Substitutions in a minibinder against a PadR family regulator

The target, a bacterial PadR family transcriptional regulator: MLNKELVAASSTPLILSILAEGESYGYEIIQRISELSEEEISWSEGMLYPVLHRLEKEELVTSEWRLMDSGRKRKYYRLNKKGVSALQEEKHQWGIVNNTLNRLWKGSYA

The starting design, a 66-residue minibinder: HESKAERRARKIARARRLARESLEFWPEVSSEFKEFLKNGGSEEELYQIFLEMLFDALDDDEEEEQ

The site was mostly helical, taking in target K4, E5, V7 and A8 and the stretch from S44 to R54, with target strand residues such as W65 and R72 alongside. The binder met it with its first and third helices and its C-terminal loop. All structures and binding effects described here were computed, and none was measured. Each round began from the best design so far, and its substitutions were carried forward only where stated.

1. S22→A with S30→M was predicted to diminish binding greatly. Binder S22, in the first helix, had hydrogen-bonded to the backbone of target G46, while loop residue S30 had no steady partner. The variant could not be placed reliably on the target, so its contacts offered no explanation.

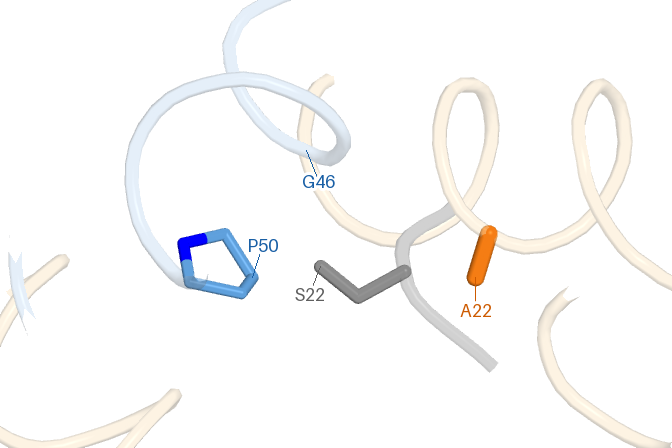
S22→A near target G46 and P50, with the variant laid onto the earlier pose, the old side chain gray, the new one orange and target residues blue. Each close-up shows one of several predicted models, with close polar atoms joined by dashes; the discussion ignores those that don't recur across predictions.

2. L18→Y and E63→I left predicted affinity about the same. In the first helix, tyrosine lay against target E45 as leucine had. In the loop, isoleucine gave up a salt bridge to target R74, as did binder D61, suggesting that these charge pairs mattered little or were offset.

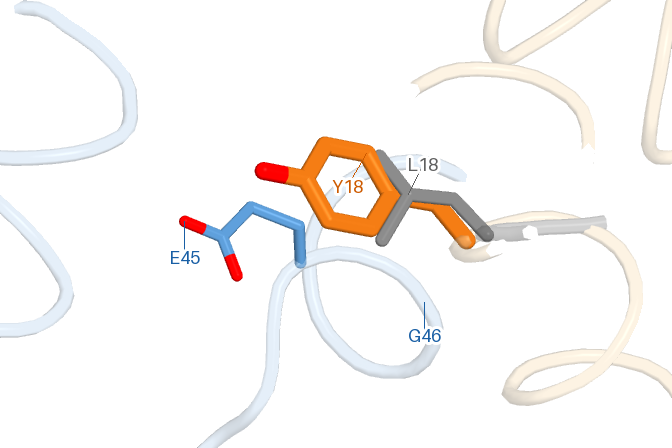
L18→Y beside target E45 and G46.

3. E28→D with L54→M was expected to enhance affinity, and both were carried forward. The shorter aspartate kept the first helix's salt bridge to target K4 and also rested against it. In the third helix, leucine had touched target Y49, whereas the flexible methionine reached both Y49 and P50. Either closer fit could have helped.

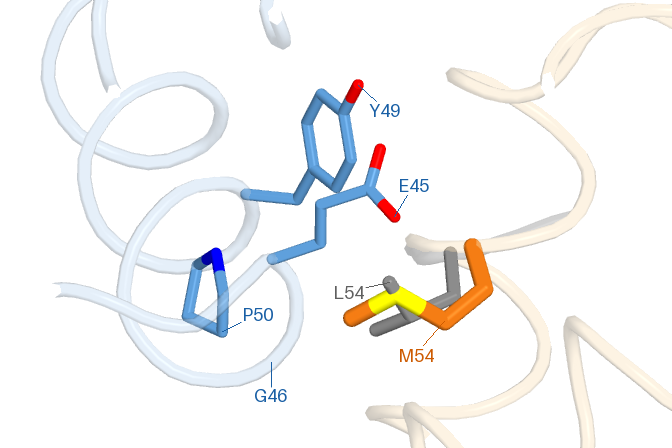
L54→M near target G46, Y49 and P50.

4. The variant with R14→K, M53→V and A57→M was predicted to bind more weakly. Lysine preserved the salt bridge to target E45, and M57 extended the third helix's reach from target Y49 to L52, H53 and Y77. The short V53, however, held target H53 but lost P50, a loss that may have outweighed the added contacts.

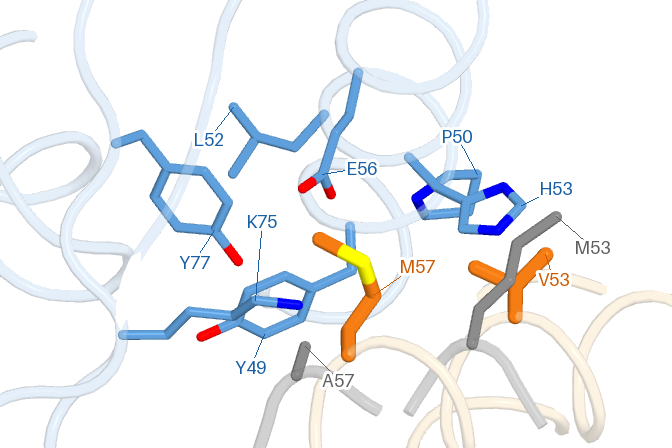
A57→M and M53→V among target Y49, P50, L52, H53 and Y77.

5. S22→A, M54→D and D59→P were expected to make a much weaker binder. Alanine lost the hydrogen bond to target G46, aspartate left target Y49 and P50, and proline let go of target W65 and K73. A carboxylate suits nonpolar rings poorly, making D54 a plausible cause, though it was not tested alone.

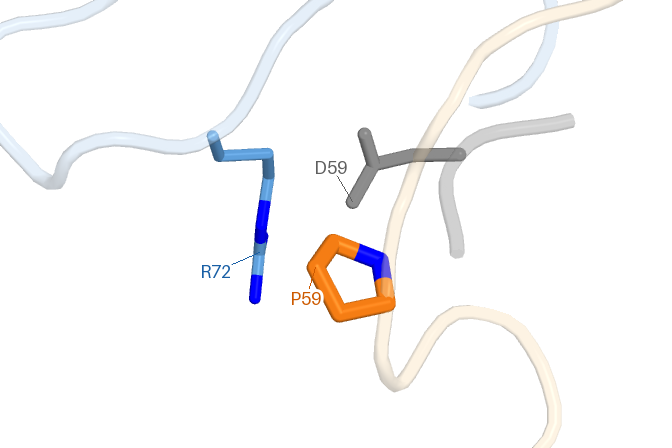
D59→P near target R72, with the old binder laid onto the new pose.

6. M54→S and E62→D were predicted to diminish binding. Small, polar serine kept none of methionine's hold on target Y49 and P50. The loop substitution removed a like-charge approach to target E45, but any relief apparently fell short of replacing the lost packing.

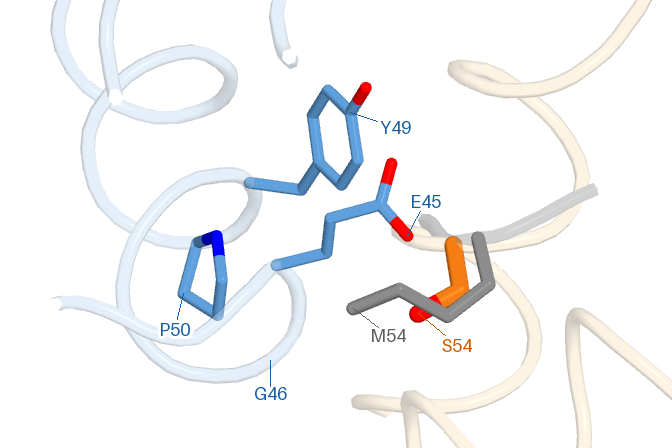
M54→S near target Y49 and P50.

7. With M53→Q and M54→L, the design was expected to be a weaker binder. Glutamine still met target H53 and leucine still met target Y49, but neither reached P50 as the methionines had. This suggested that covering the target's nonpolar proline ring was valuable.

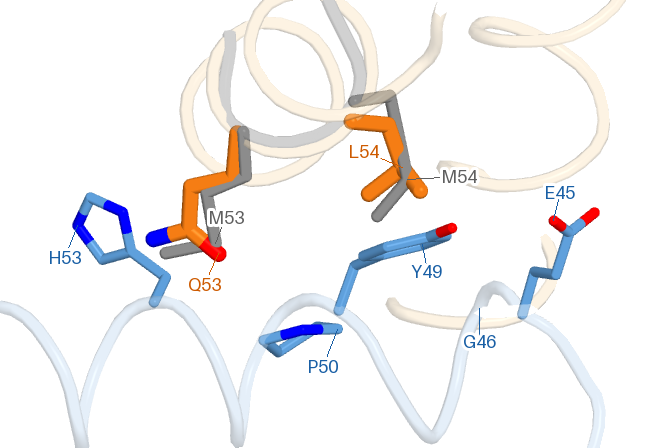
M54→L and M53→Q beside target Y49, P50 and H53.

8. L18→K, E32→L and E64→K were expected to reduce affinity sharply. Beforehand, binder L18 had leaned on target E45, E32 in the second helix had grazed target R54, and E64 had lacked a steady partner. No dependable bound arrangement emerged afterward, leaving the cause unresolved.

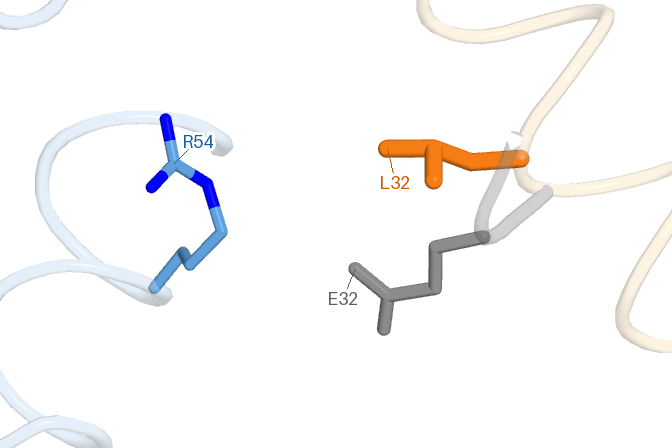
E32→L near target R54, with the variant laid onto the earlier pose.

9. M53→I with A57→S made little difference to predicted binding. Isoleucine retained target P50 and H53 and added Y49, while serine sat against Y49 as alanine had. The third helix thus kept its coverage, although opposing effects of the two substitutions could have cancelled.

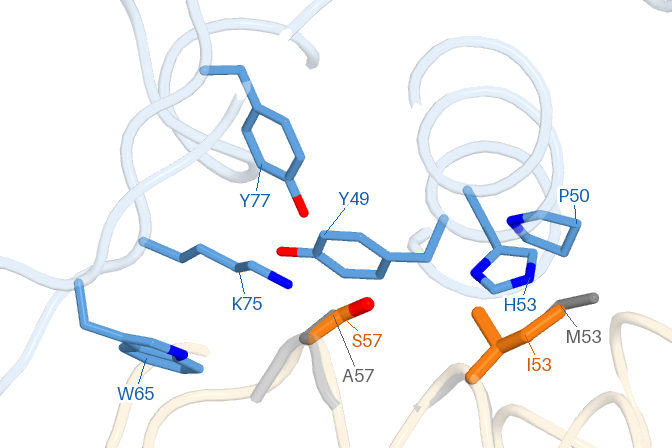
M53→I and A57→S beside target Y49, P50 and H53.

10. After F25→V and D61→H, the design was predicted to bind more weakly. The first helix's phenylalanine had spanned target K4, V7, A8 and M47, of which valine reached only M47. Histidine kept the loop's contact with target R72, so the missing aromatic ring seemed the likelier cause.

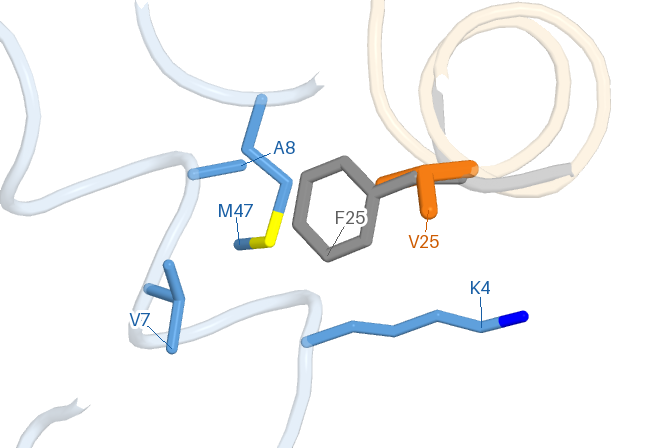
F25→V among target K4, V7, A8 and M47.

11. L18→A, V29→A and F50→N were predicted to diminish binding. Binder A18 still touched target E45, but A29 kept only target K4, losing E5 and A8. Polar N50 merely brushed target P50, where phenylalanine had packed. Shrinking these nonpolar side chains probably cost more than a new loop salt bridge to target R74 returned.

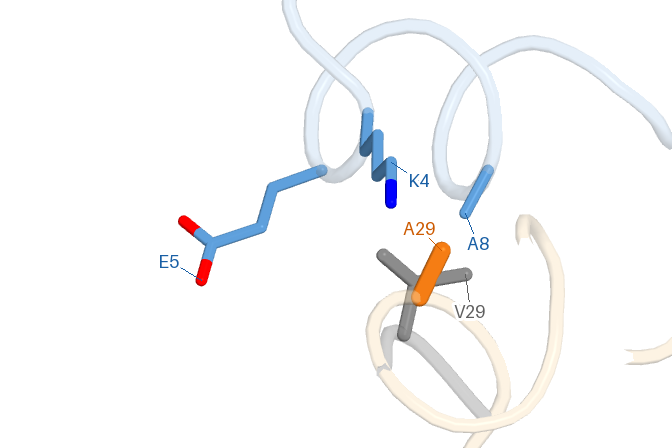
V29→A near target K4, E5 and A8.

12. E43→R and D59→P were predicted to boost binding, and this variant became the best design so far. Binder position 43, in the third helix, had no steady target contact before or after. Proline kept target W65 but lost K73. The contacts did not explain the gain; a stiffer loop or altered overall charge might have contributed.

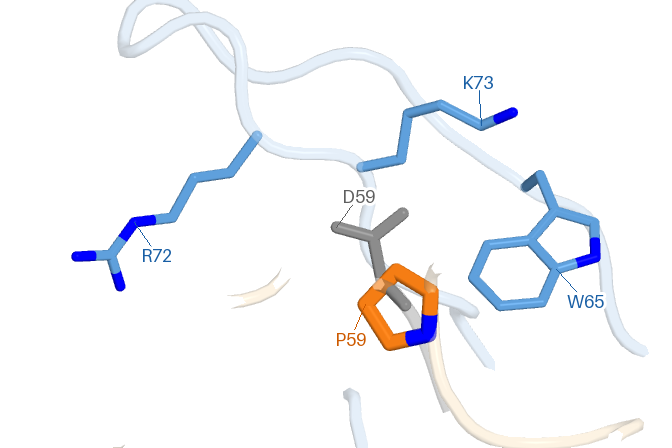
D59→P near target W65, R72 and K73.

13. S22→V with F50→H was expected to reduce affinity. Valine traded the hydrogen bond to target G46 for packing against G46 and P50, and histidine stayed on target P50. The branched valine may have crowded the target helix, or the more polar ring may have suited proline less well.

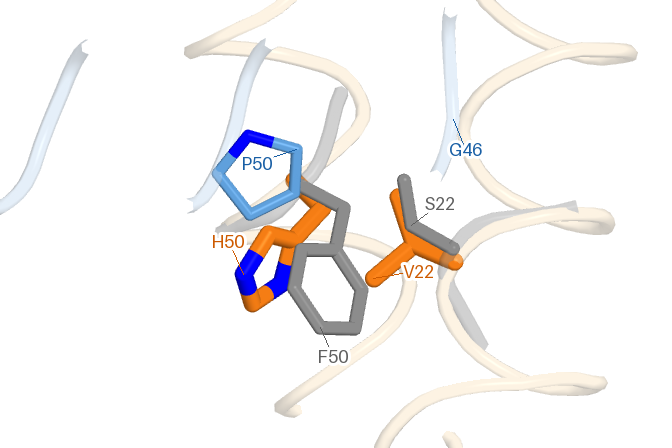
S22→V and F50→H beside target G46 and P50.

14. The design carrying W26→V, E63→Y and E65→W was predicted to bind far more weakly. Binder W26, in the first helix, had contacted target A8, M47, P50 and V51 and hydrogen-bonded to the M47 backbone. Valine kept only P50, which probably accounted for much of the loss. In the binder's loop, Y63 met target K73, and the new tryptophan found no steady partner.

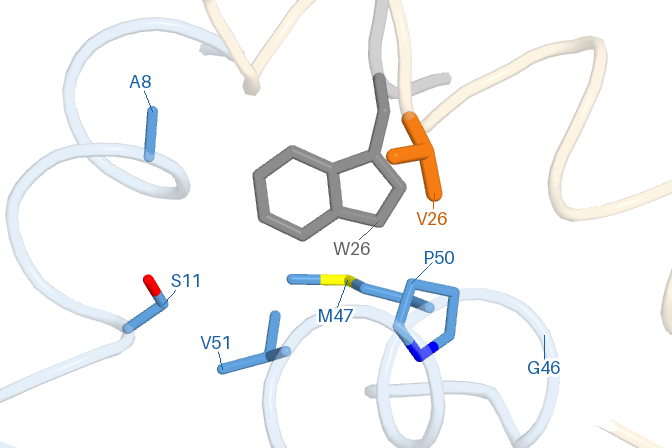
W26→V among target A8, M47, P50 and V51.

15. F25→Y and A57→S were expected to give a weaker binder. Tyrosine gained hydrogen bonds to the backbone of target K4 and A8 but lost V7, while serine remained against target Y49. Burying a hydroxyl means stripping away its water, a cost the new bonds may not have repaid.

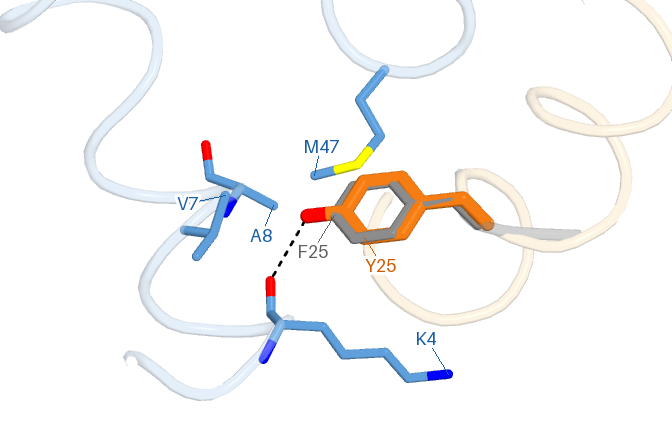
F25→Y among target K4, V7, A8 and M47.

16. F25→S with M53→Q was predicted to diminish binding severely. Serine only skimmed target M47 and left K4, V7 and A8, while glutamine again kept target H53 without P50. Both contacting helices lost nonpolar packing at once, which may explain the size of the drop.

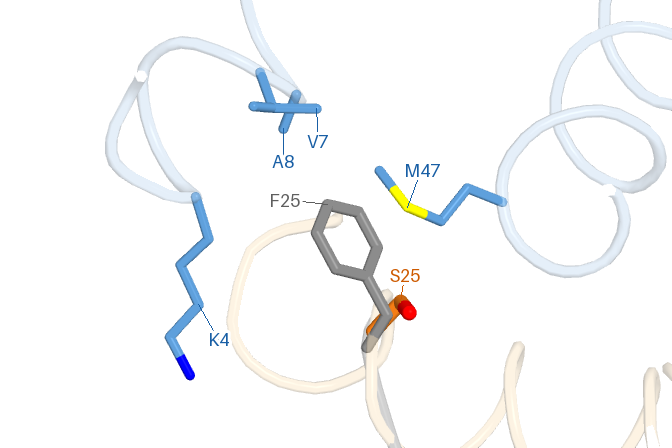
F25→S near target K4, V7, A8 and M47.

17. With S22→A, F33→Y and M53→I, the design was predicted to bind more tightly, and all three were kept. Alanine exchanged the hydrogen bond to target G46 for light contact with G46 and P50. Tyrosine in the second helix just reached target P50, where phenylalanine had made no steady contact, and isoleucine added target Y49 to P50 and H53. Fuller coverage of this patch may have helped, though no substitution was isolated. S22→A had also appeared in rounds 1 and 5, a reminder that a group's outcome does not judge each member.

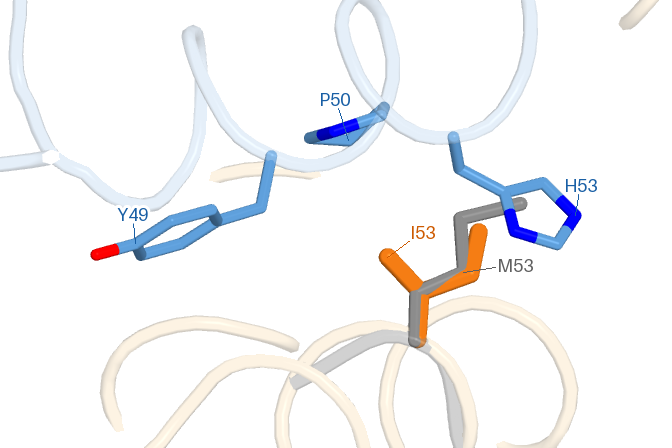
M53→I beside target Y49, P50 and H53.

18. V29→I and I53→Y were expected to reduce affinity. Binder I29 touched the same target residues as valine, K4, E5 and A8, while Y53 kept target P50 and H53 but lost Y49. Either larger side chain may have fitted less comfortably.

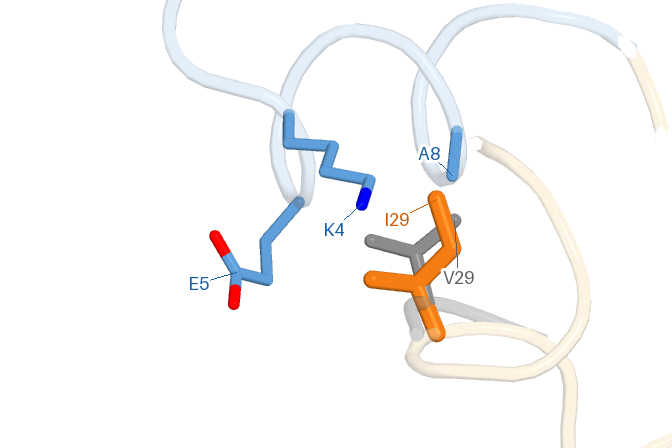
V29→I near target K4, E5 and A8.

19. E24→D, S31→P and L58→I were predicted to leave binding essentially unchanged. Binder position 24 still grazed target K4, position 31 still had no steady partner, and position 58 brushed target Y49 and W65 but no longer E45. Their marginal place in the interface probably explained the tolerance.

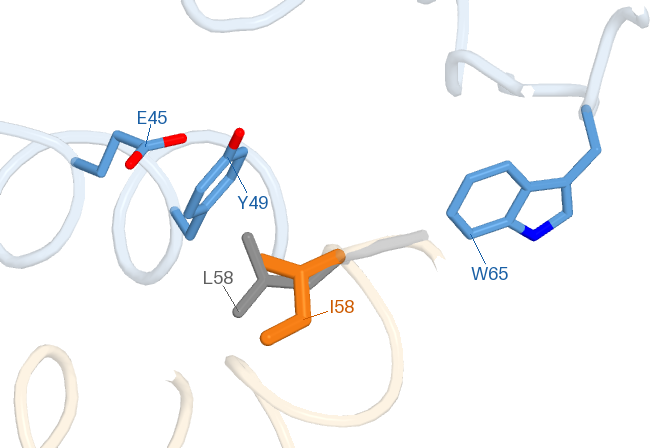
L58→I near target E45, Y49 and W65.

The best design overall came from round 17 and was expected to be a far stronger binder than the start, with a confidently modelled interface. It carried S22→A, E28→D, F33→Y, E43→R, M53→I, L54→M and D59→P.

Its sequence: HESKAERRARKIARARRLAREALEFWPDVSSEYKEFLKNGGSREELYQIFLEIMFDALPDDEEEEQ

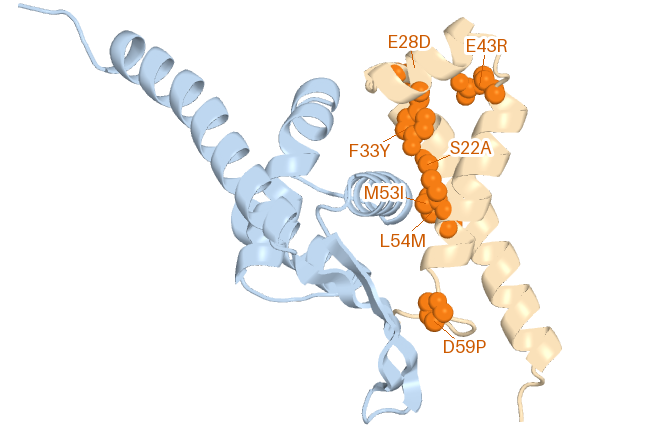
The final complex, with the target pale blue, the binder pale orange and side chains that differ from the start as orange spheres.

Because substitutions always came in groups, preferences at single positions remained inferences. The predictions favored a nonpolar core in two parts. On the binder's first helix, aromatic F25 and W26 and compact V29 covered the target surface around K4, A8 and M47. On its third helix, aromatic F50 and aliphatic I53 and M54 gathered around target P50, with the latter two and small A57 against target Y49. Around that core, the favored design kept complementary charges, pairing binder R14, D28 and E65 with target E45, K4 and R72 respectively, along with a small residue at binder position 22 and P59 against target W65.

The predictions disfavored small or polar replacements in the core, tyrosine at binder position 25, and the bulkier pairing of I29 and Y53. Most consistently, they favored keeping target P50 covered with nonpolar side chains, even over gaining contacts elsewhere.